# Designing a nanobody against a Pseudonocardia monooxygenase

The target is a monooxygenase from Pseudonocardia: MTSTQKPQFGAATASSNMCGVTLMNNQIGYIVADILRGKEGVTVEEFPSMIRVDAKNVLIFDFDEITDIVGSEFDQTDFEEIMSTHYGRMVHFDDRTMLFANPEDAAEYIDFDLRPVD

The starting nanobody, numbered sequentially along its chain: QVQLVESGGGSVQAGGSLRLSCAASGSTSRIKTMAWFRQAPGKGREGVAVISRGTYYADAVKGRFTISQDNAKNTLYLQMNSLKPEDTAMYYCAALRPPLRGGRIPLAAVFDYWGQGTQVTVSS

Predicted structure:
């Protein structure tokens, strides 16, 4: 029985206080990663095929901040094009995406009466 | 965008009361959640109270502090009663666009706008 080397989501995925994403290693992915690298509690690791971004408690993709630096509108569709995987609870808004390590933090934005838009 | 200005801080003796105000101006119609945070010397910024669809208080202040707002004046309040020396801190107003259930105080990192703070000092 040969074990295929699975990607390790690391000790951070075993910890209740970490969350993170894998970003594509293209120009926009590097710009977003550089913005996030400046935030408290965020670490960025660059690999040949991808960029890992890990954060303590919360990771926020502020689309207005990214737009200002990229020089053109960056929205949820653009975010979805560069993000391949994540761990944690993700919450989407028109002006940002937030990723939480603690599901109780994410639940503050979810209403029982709200349904996903198809 | 949105500007937040706190006022009402000062010095009081233990057991006293203060009322903090936070005036919001600018594009405030999208603000659905407001909160008070505080930071004591040598400590991190901690949540005190939040108001959105509901209210929630840190355990250390529950029963003594009341968060409220006057939407007509775009003003957030924090009524602080039975003050203790442990309440000594810089108090900050914060605002966040999405509404919350109000079952906990959000992490400081999610807040969109912050005031400059107002000092509260409680002497024994």
């Amino acid at each position: 029985m040969t074990s295929t080397q699975k990607p390790q989501f690391g000790a951070a995925t075993a910890s209740s206080n970490m969350c993170g994403v894998t970003l594509m290693n293209n120009q926009i992915g590097y710009i977003v990663a550089d913005i996030l690298r400046g935030k408290e509690g965020v670490t960025v690791e660059e690999f040949p095929s991808m960029i890992r971004v890990d954060a303590k408690n919360v990771l926020i993709f502020d689309f207005d901040e990214i737009t200002d630096i990229v020089g053109s509108e960056f929205d949820q569709t653009d975010f979805e094009e560069i993000m391949s995987t994540h761990y944690g609870r993700m919450v989407h808004f028109d002006d940002r995406t937030m990723l939480f390590a603690n599901p109780e933090d994410a639940a503050e934005y979810i209403d029982f009466d709200l349904r996903p838009v198809d | 965008q949105v500007q937040l200005v706190e006022s009402g801080g000062g010095s009081v003796q233990a057991g006293g009361s203060l009322r903090l105000s936070c005036a919001a101006s600018g594009s405030t119609s999208r603000i659905k959640t407001m909160a008070w945070f505080r930071q004591a010397p040598g400590k991190g910024r901690e949540g005190v109270a939040v108001i959105s669809r509901g209210t929630y208080y840190a355990d250390a202040v529950k029963g003594r502090f009341t968060i409220s707002q006057d939407n007509a004046k775009n003003t957030l309040y924090l009524q602080m009663n039975s003050l203790k020396p442990e309440d000594t801190a810089m108090y900050y107003c914060a605002a966040l666009r999405p509404p919350l259930r109000g079952g906990r105080i959000p992490l400081a990192a999610v807040f969109d706008y912050w005031g400059q703070g107002t000092q509260v000092t409680v002497s024994s």

All structures and binding changes here are computed predictions, not measurements.

## Alanine in place of Arg53, isoleucine in place of Arg97

This mutant's predicted affinity improves. Binder Arg53, in CDR2, gives up a salt bridge to target Asp111. In CDR3, Arg97 pairs with target Asp95 but sits near the target's positive Arg96, whereas isoleucine only grazes them. Relieving that repulsion may outweigh the lost bridges, though neither swap is tested alone. Both carry forward into the current lead.

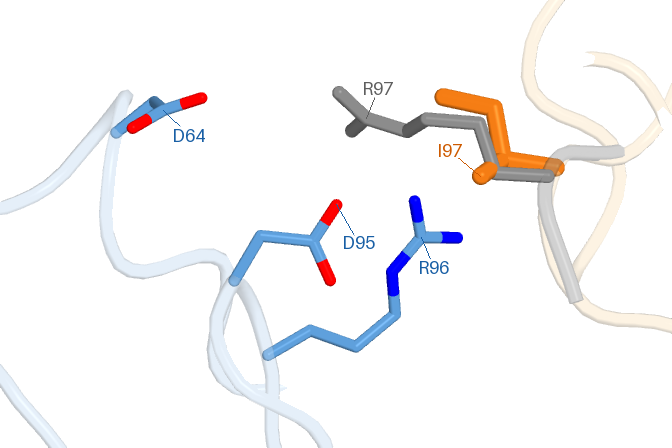
Isoleucine (new, orange) replaces Arg97 (old, gray) near target Asp95 and Arg96 (blue). Each close-up shows one of several predicted models, with close polar atoms joined by dashes; the description keeps to bonds found in a majority of the models.

## Glutamate in place of Ile97, asparagine in place of Asp112

This form is predicted to grip far less tightly, with no reliable binding pose. In the lead, CDR3's Asp112 forms a salt bridge with target Arg96. Asparagine removes that charge, while glutamate puts a negative one near target Asp95. Either could hurt.

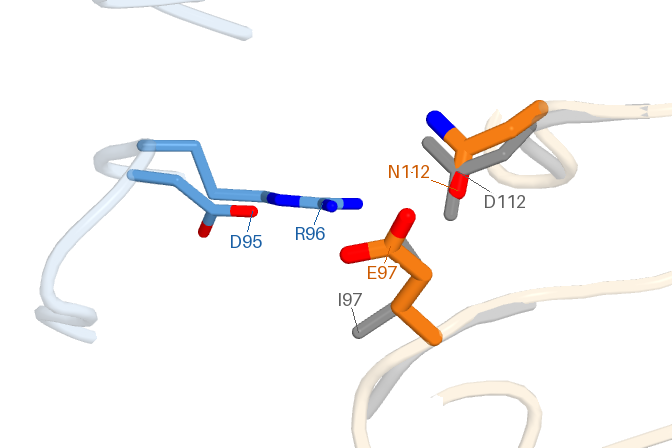
Asn112 and Glu97, overlaid on the lead's pose, with target Asp95 and Arg96.

## Isoleucine in place of Leu107

With this swap, predicted recognition deteriorates. CDR3's Leu107 rests against target Asn57, Val58 and Phe100, but isoleucine keeps only Val58. Binder Arg104 also loses packing against target Asp105 and a backbone hydrogen bond to Glu108. Isoleucine branches closer to the backbone, which probably fits this patch less well.

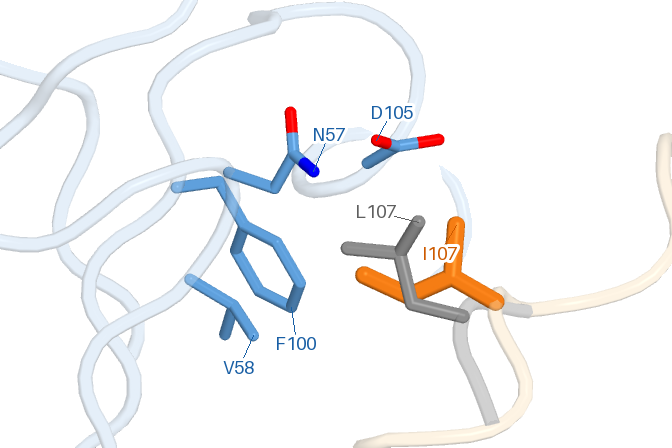
Isoleucine replaces Leu107 near target Asn57, Val58, Phe100 and Asp105.

## Threonine in place of Pro98, valine in place of Pro99

The predicted call is sharply reduced binding. CDR3's Pro98 touches target Phe93, Arg96 and Tyr109, while threonine retains only Tyr109. Val99 reaches target Phe112 and binder Arg101 gains Asp111, but binder Val110 leaves Ile60. Removing both prolines may also loosen the loop.

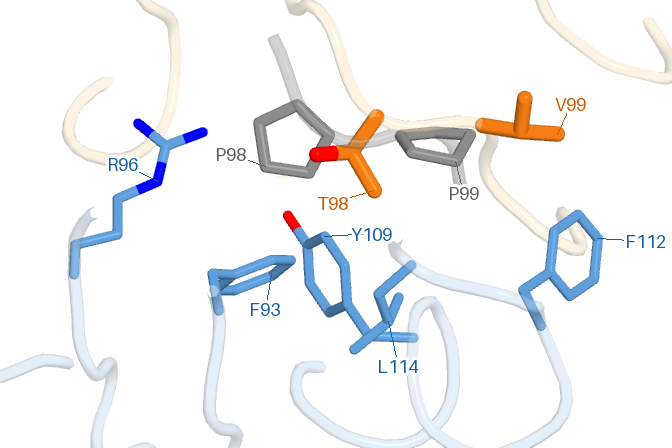
Thr98 and Val99 with target Phe93, Arg96, Tyr109 and Phe112.

## Serine in place of Asp112

This swap is expected to lower affinity greatly, and no convincing pose emerges. Short, neutral serine cannot form the salt bridge to target Arg96. As the only change, it suggests that this charge pair anchors the binder.

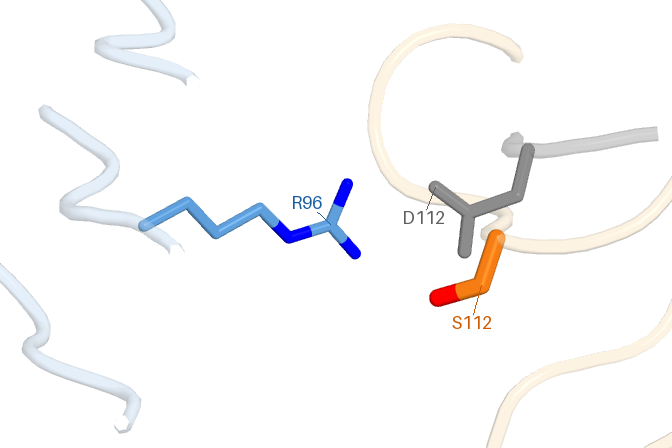
Serine replaces Asp112 near target Arg96.

## Tryptophan in place of Pro98, asparagine in place of Gly103

Predicted affinity goes up. Trp98 keeps target Phe93 and Tyr109 but drops Arg96, and Asn103 preserves glycine's backbone hydrogen bond to target Glu108. Binder Arg104 loses its own backbone bond to Glu108, and binder Val110 loses Ile60. A broad ring may suit the aromatic neighbors, but the contacts don't clearly explain the gain. Both swaps join the lead.

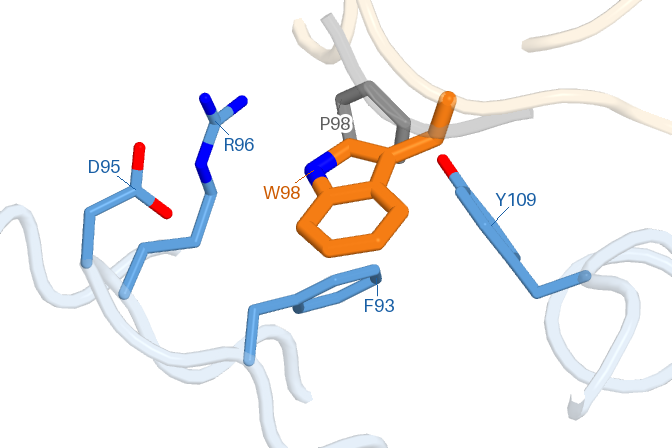
Tryptophan replaces Pro98 near target Phe93, Asp95, Arg96 and Tyr109.

## Tyrosine in place of Trp98

The tyrosine form is predicted to grip much more tightly. It keeps tryptophan's contacts with target Phe93 and Tyr109, adds packing against Asp95 and Arg96, and hydrogen-bonds to Asp95. A ring tipped with a hydroxyl seems well matched to this partly aromatic, partly charged surface. This mutant becomes the current lead.

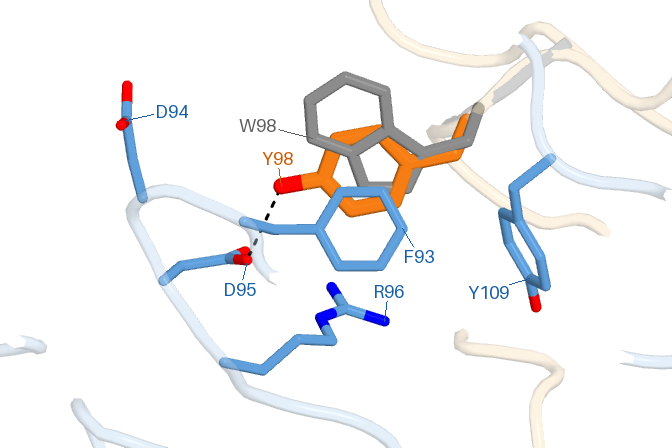
Tyrosine replaces Trp98 near target Phe93, Asp95, Arg96 and Tyr109.

## Tyrosine in place of Leu100, glycine in place of Arg101

With these CDR3 swaps, modelled recognition deteriorates badly. Tyr100 touches target Glu108 and Tyr109, as leucine does. Gly101 keeps the backbone-to-backbone bond with Glu108, but loses arginine's packing there and its hydrogen bond to the backbone of target Ala107. Binder Asn103 gains packing on Glu108, while Tyr98 leaves target Tyr109. Losing arginine is a plausible cause, though tyrosine may contribute.

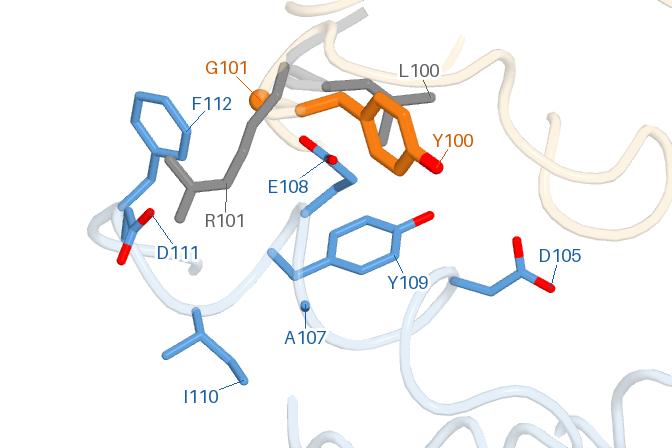
Gly101 and Tyr100 with target Ala107, Glu108 and Tyr109.

## Leucine in place of Asp112

The prediction is much weaker binding, without a dependable pose. Leucine roughly shares aspartate's shape but offers target Arg96 only hydrocarbon, so filling the space apparently cannot replace the charge.

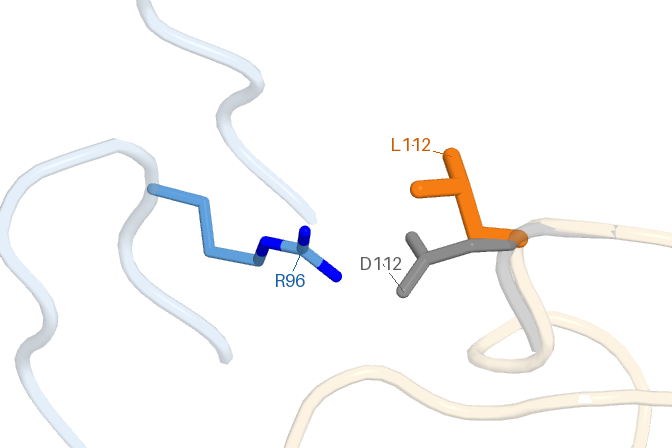
Leucine replaces Asp112 near target Arg96, overlaid on the lead's pose.

## Isoleucine in place of Arg101

This swap is expected to cut affinity steeply. Isoleucine keeps the backbone bond and packing with target Glu108 and adds Ile110, while binder Arg104 regains its backbone bond to Glu108. The hydrogen bond to target Ala107 disappears, however, and so does a positive charge beside an acidic surface. Extra packing seems a poor substitute.

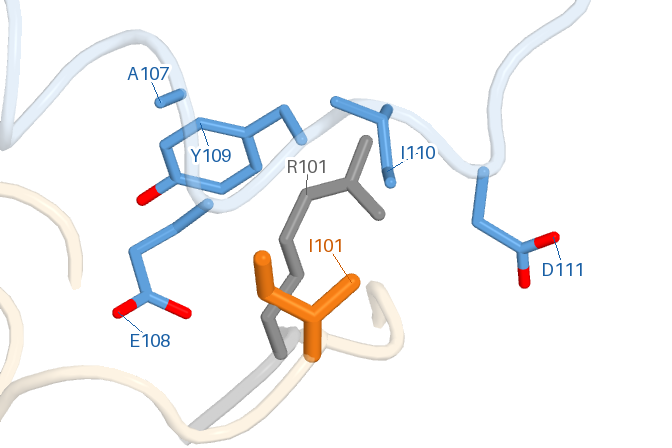
Isoleucine replaces Arg101 near target Ala107, Glu108 and Ile110.

## Leucine in place of Pro99, proline in place of Val110

Predicted affinity is severely compromised, and the binder finds no trustworthy pose. In the lead, Pro99 only brushes target Glu108 and Tyr109, while CDR3's Val110 sits on strand residues Met98 and Phe100 of the target. Removing one proline and adding another could reshape the loop, but the two effects cannot be separated.

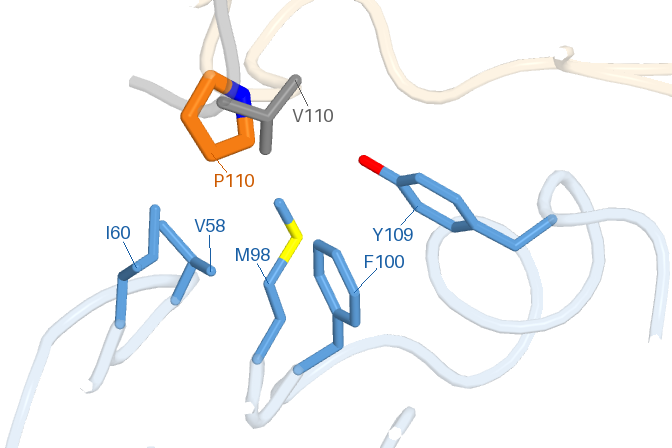
Proline replaces Val110 near target Met98 and Phe100, overlaid on the lead's pose.

## Lysine in place of Arg104, leucine in place of Val110

This form grips far less tightly in the prediction. CDR3's Arg104 forms salt bridges with target Glu104 and Asp105, whereas lysine bridges only to Asp105. The larger Leu110 trades target Met98 for Tyr109, and binder Leu107 loses target Phe100. Both the charged and the hydrophobic patch change, so either swap could be responsible.

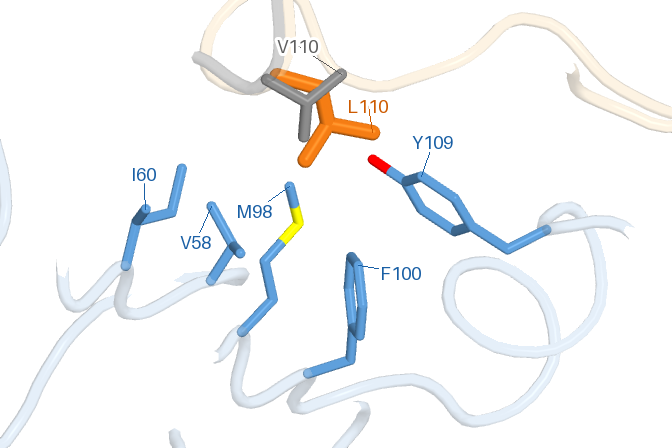
Leucine replaces Val110 near target Met98, Phe100 and Tyr109.

## Valine in place of Arg101

With valine here, predicted recognition falls sharply. As with isoleucine, the Glu108 contacts survive and binder Arg104 recovers its backbone bond to that target residue, but the bond to target Ala107 goes. Every replacement tried here loses that bond and the positive charge, suggesting that one or both matter.

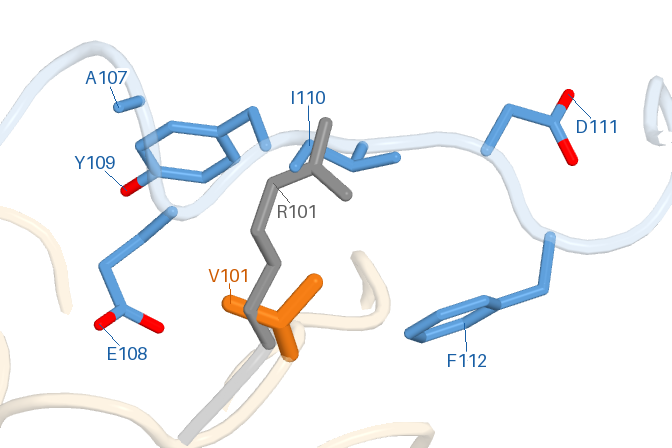
Valine replaces Arg101 near target Ala107 and Glu108.

## Tryptophan in place of Tyr98, lysine in place of Arg104

The computed call is greatly reduced binding. Trp98 gives up target Asp95 and Arg96, undoing the earlier gain from tyrosine. Lys104 keeps arginine's packing and makes a backbone bond to target Glu108, but again lacks the salt bridge to Glu104. Tryptophan alone could explain the drop, leaving lysine's share uncertain.

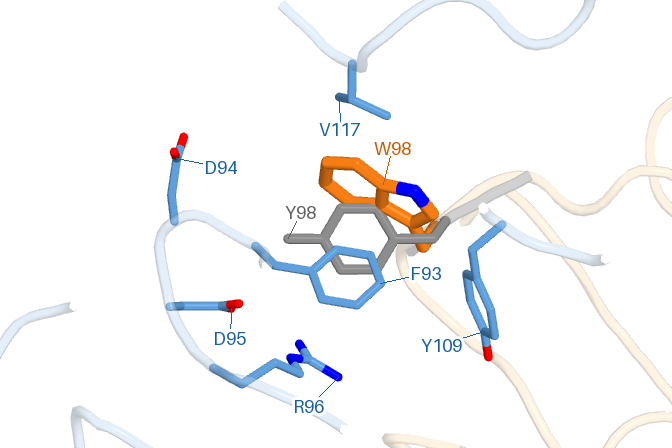
Tryptophan replaces Tyr98 near target Phe93, Asp95, Arg96 and Tyr109.

## Proline in place of Ala53, glycine in place of Asp112

This pair is expected to lower affinity drastically, leaving no credible pose. Binder Ala53 has no lasting target contact to lose, though proline could distort CDR2. Gly112 removes the salt bridge to target Arg96, the likelier cause given the serine and leucine mutants.

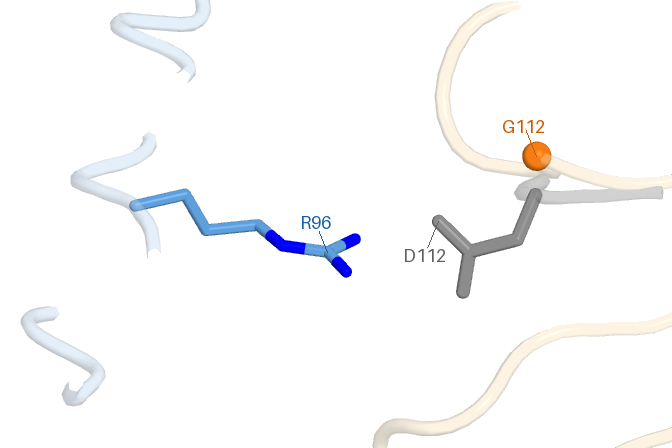
Glycine replaces Asp112 near target Arg96, overlaid on the lead's pose.

## Serine in place of Arg104

Predicted affinity is heavily compromised. Serine hydrogen-bonds to target Glu108, but arginine's packing and its salt bridges to Glu104 and Asp105 vanish, and the binder shifts position. This acidic helix appears to need a long, positive side chain.

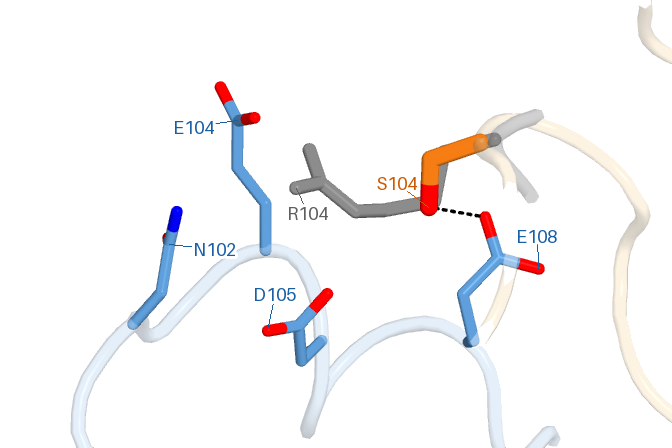
Serine replaces Arg104 near target Glu104, Asp105 and Glu108.

## What this target wants

The best design carries Ala53, Ile97, Tyr98 and Asn103. It has a confidently modelled interface and is predicted to bind far better than the start.

Its sequence: QVQLVESGGGSVQAGGSLRLSCAASGSTSRIKTMAWFRQAPGKGREGVAVISAGTYYADAVKGRFTISQDNAKNTLYLQMNSLKPEDTAMYYCAALIYPLRGNRIPLAAVFDYWGQGTQVTVSS

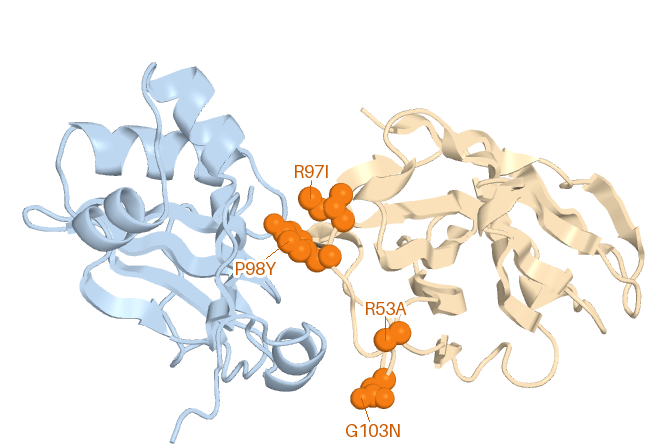
The final complex, with the target pale blue, the binder pale orange and the changed side chains as orange spheres.

The predictions favor an interface carried by CDR3. Binder position 98 does best with tyrosine, which packs against target Phe93 and Tyr109 while hydrogen-bonding to Asp95. Binder position 112 calls for aspartate opposite target Arg96.

Along the target's acidic helix, the predictions favor arginine at binder positions 101 and 104, the first reaching the Ala107 backbone and the second pairing with Glu104 and Asp105. The backbone of binder residues 101 to 103 holds target Glu108, with Leu100 alongside. Binder Leu107 and Val110 supply compact hydrophobic side chains for the target's strands, around Val58, Met98 and Phe100.

The predictions argue against neutralizing binder Asp112, replacing either arginine with a small or hydrophobic residue, or putting isoleucine at 107. More tentatively, because these swaps come only in pairs, they favor keeping Pro99 and Val110 and leaving binder position 97 uncharged.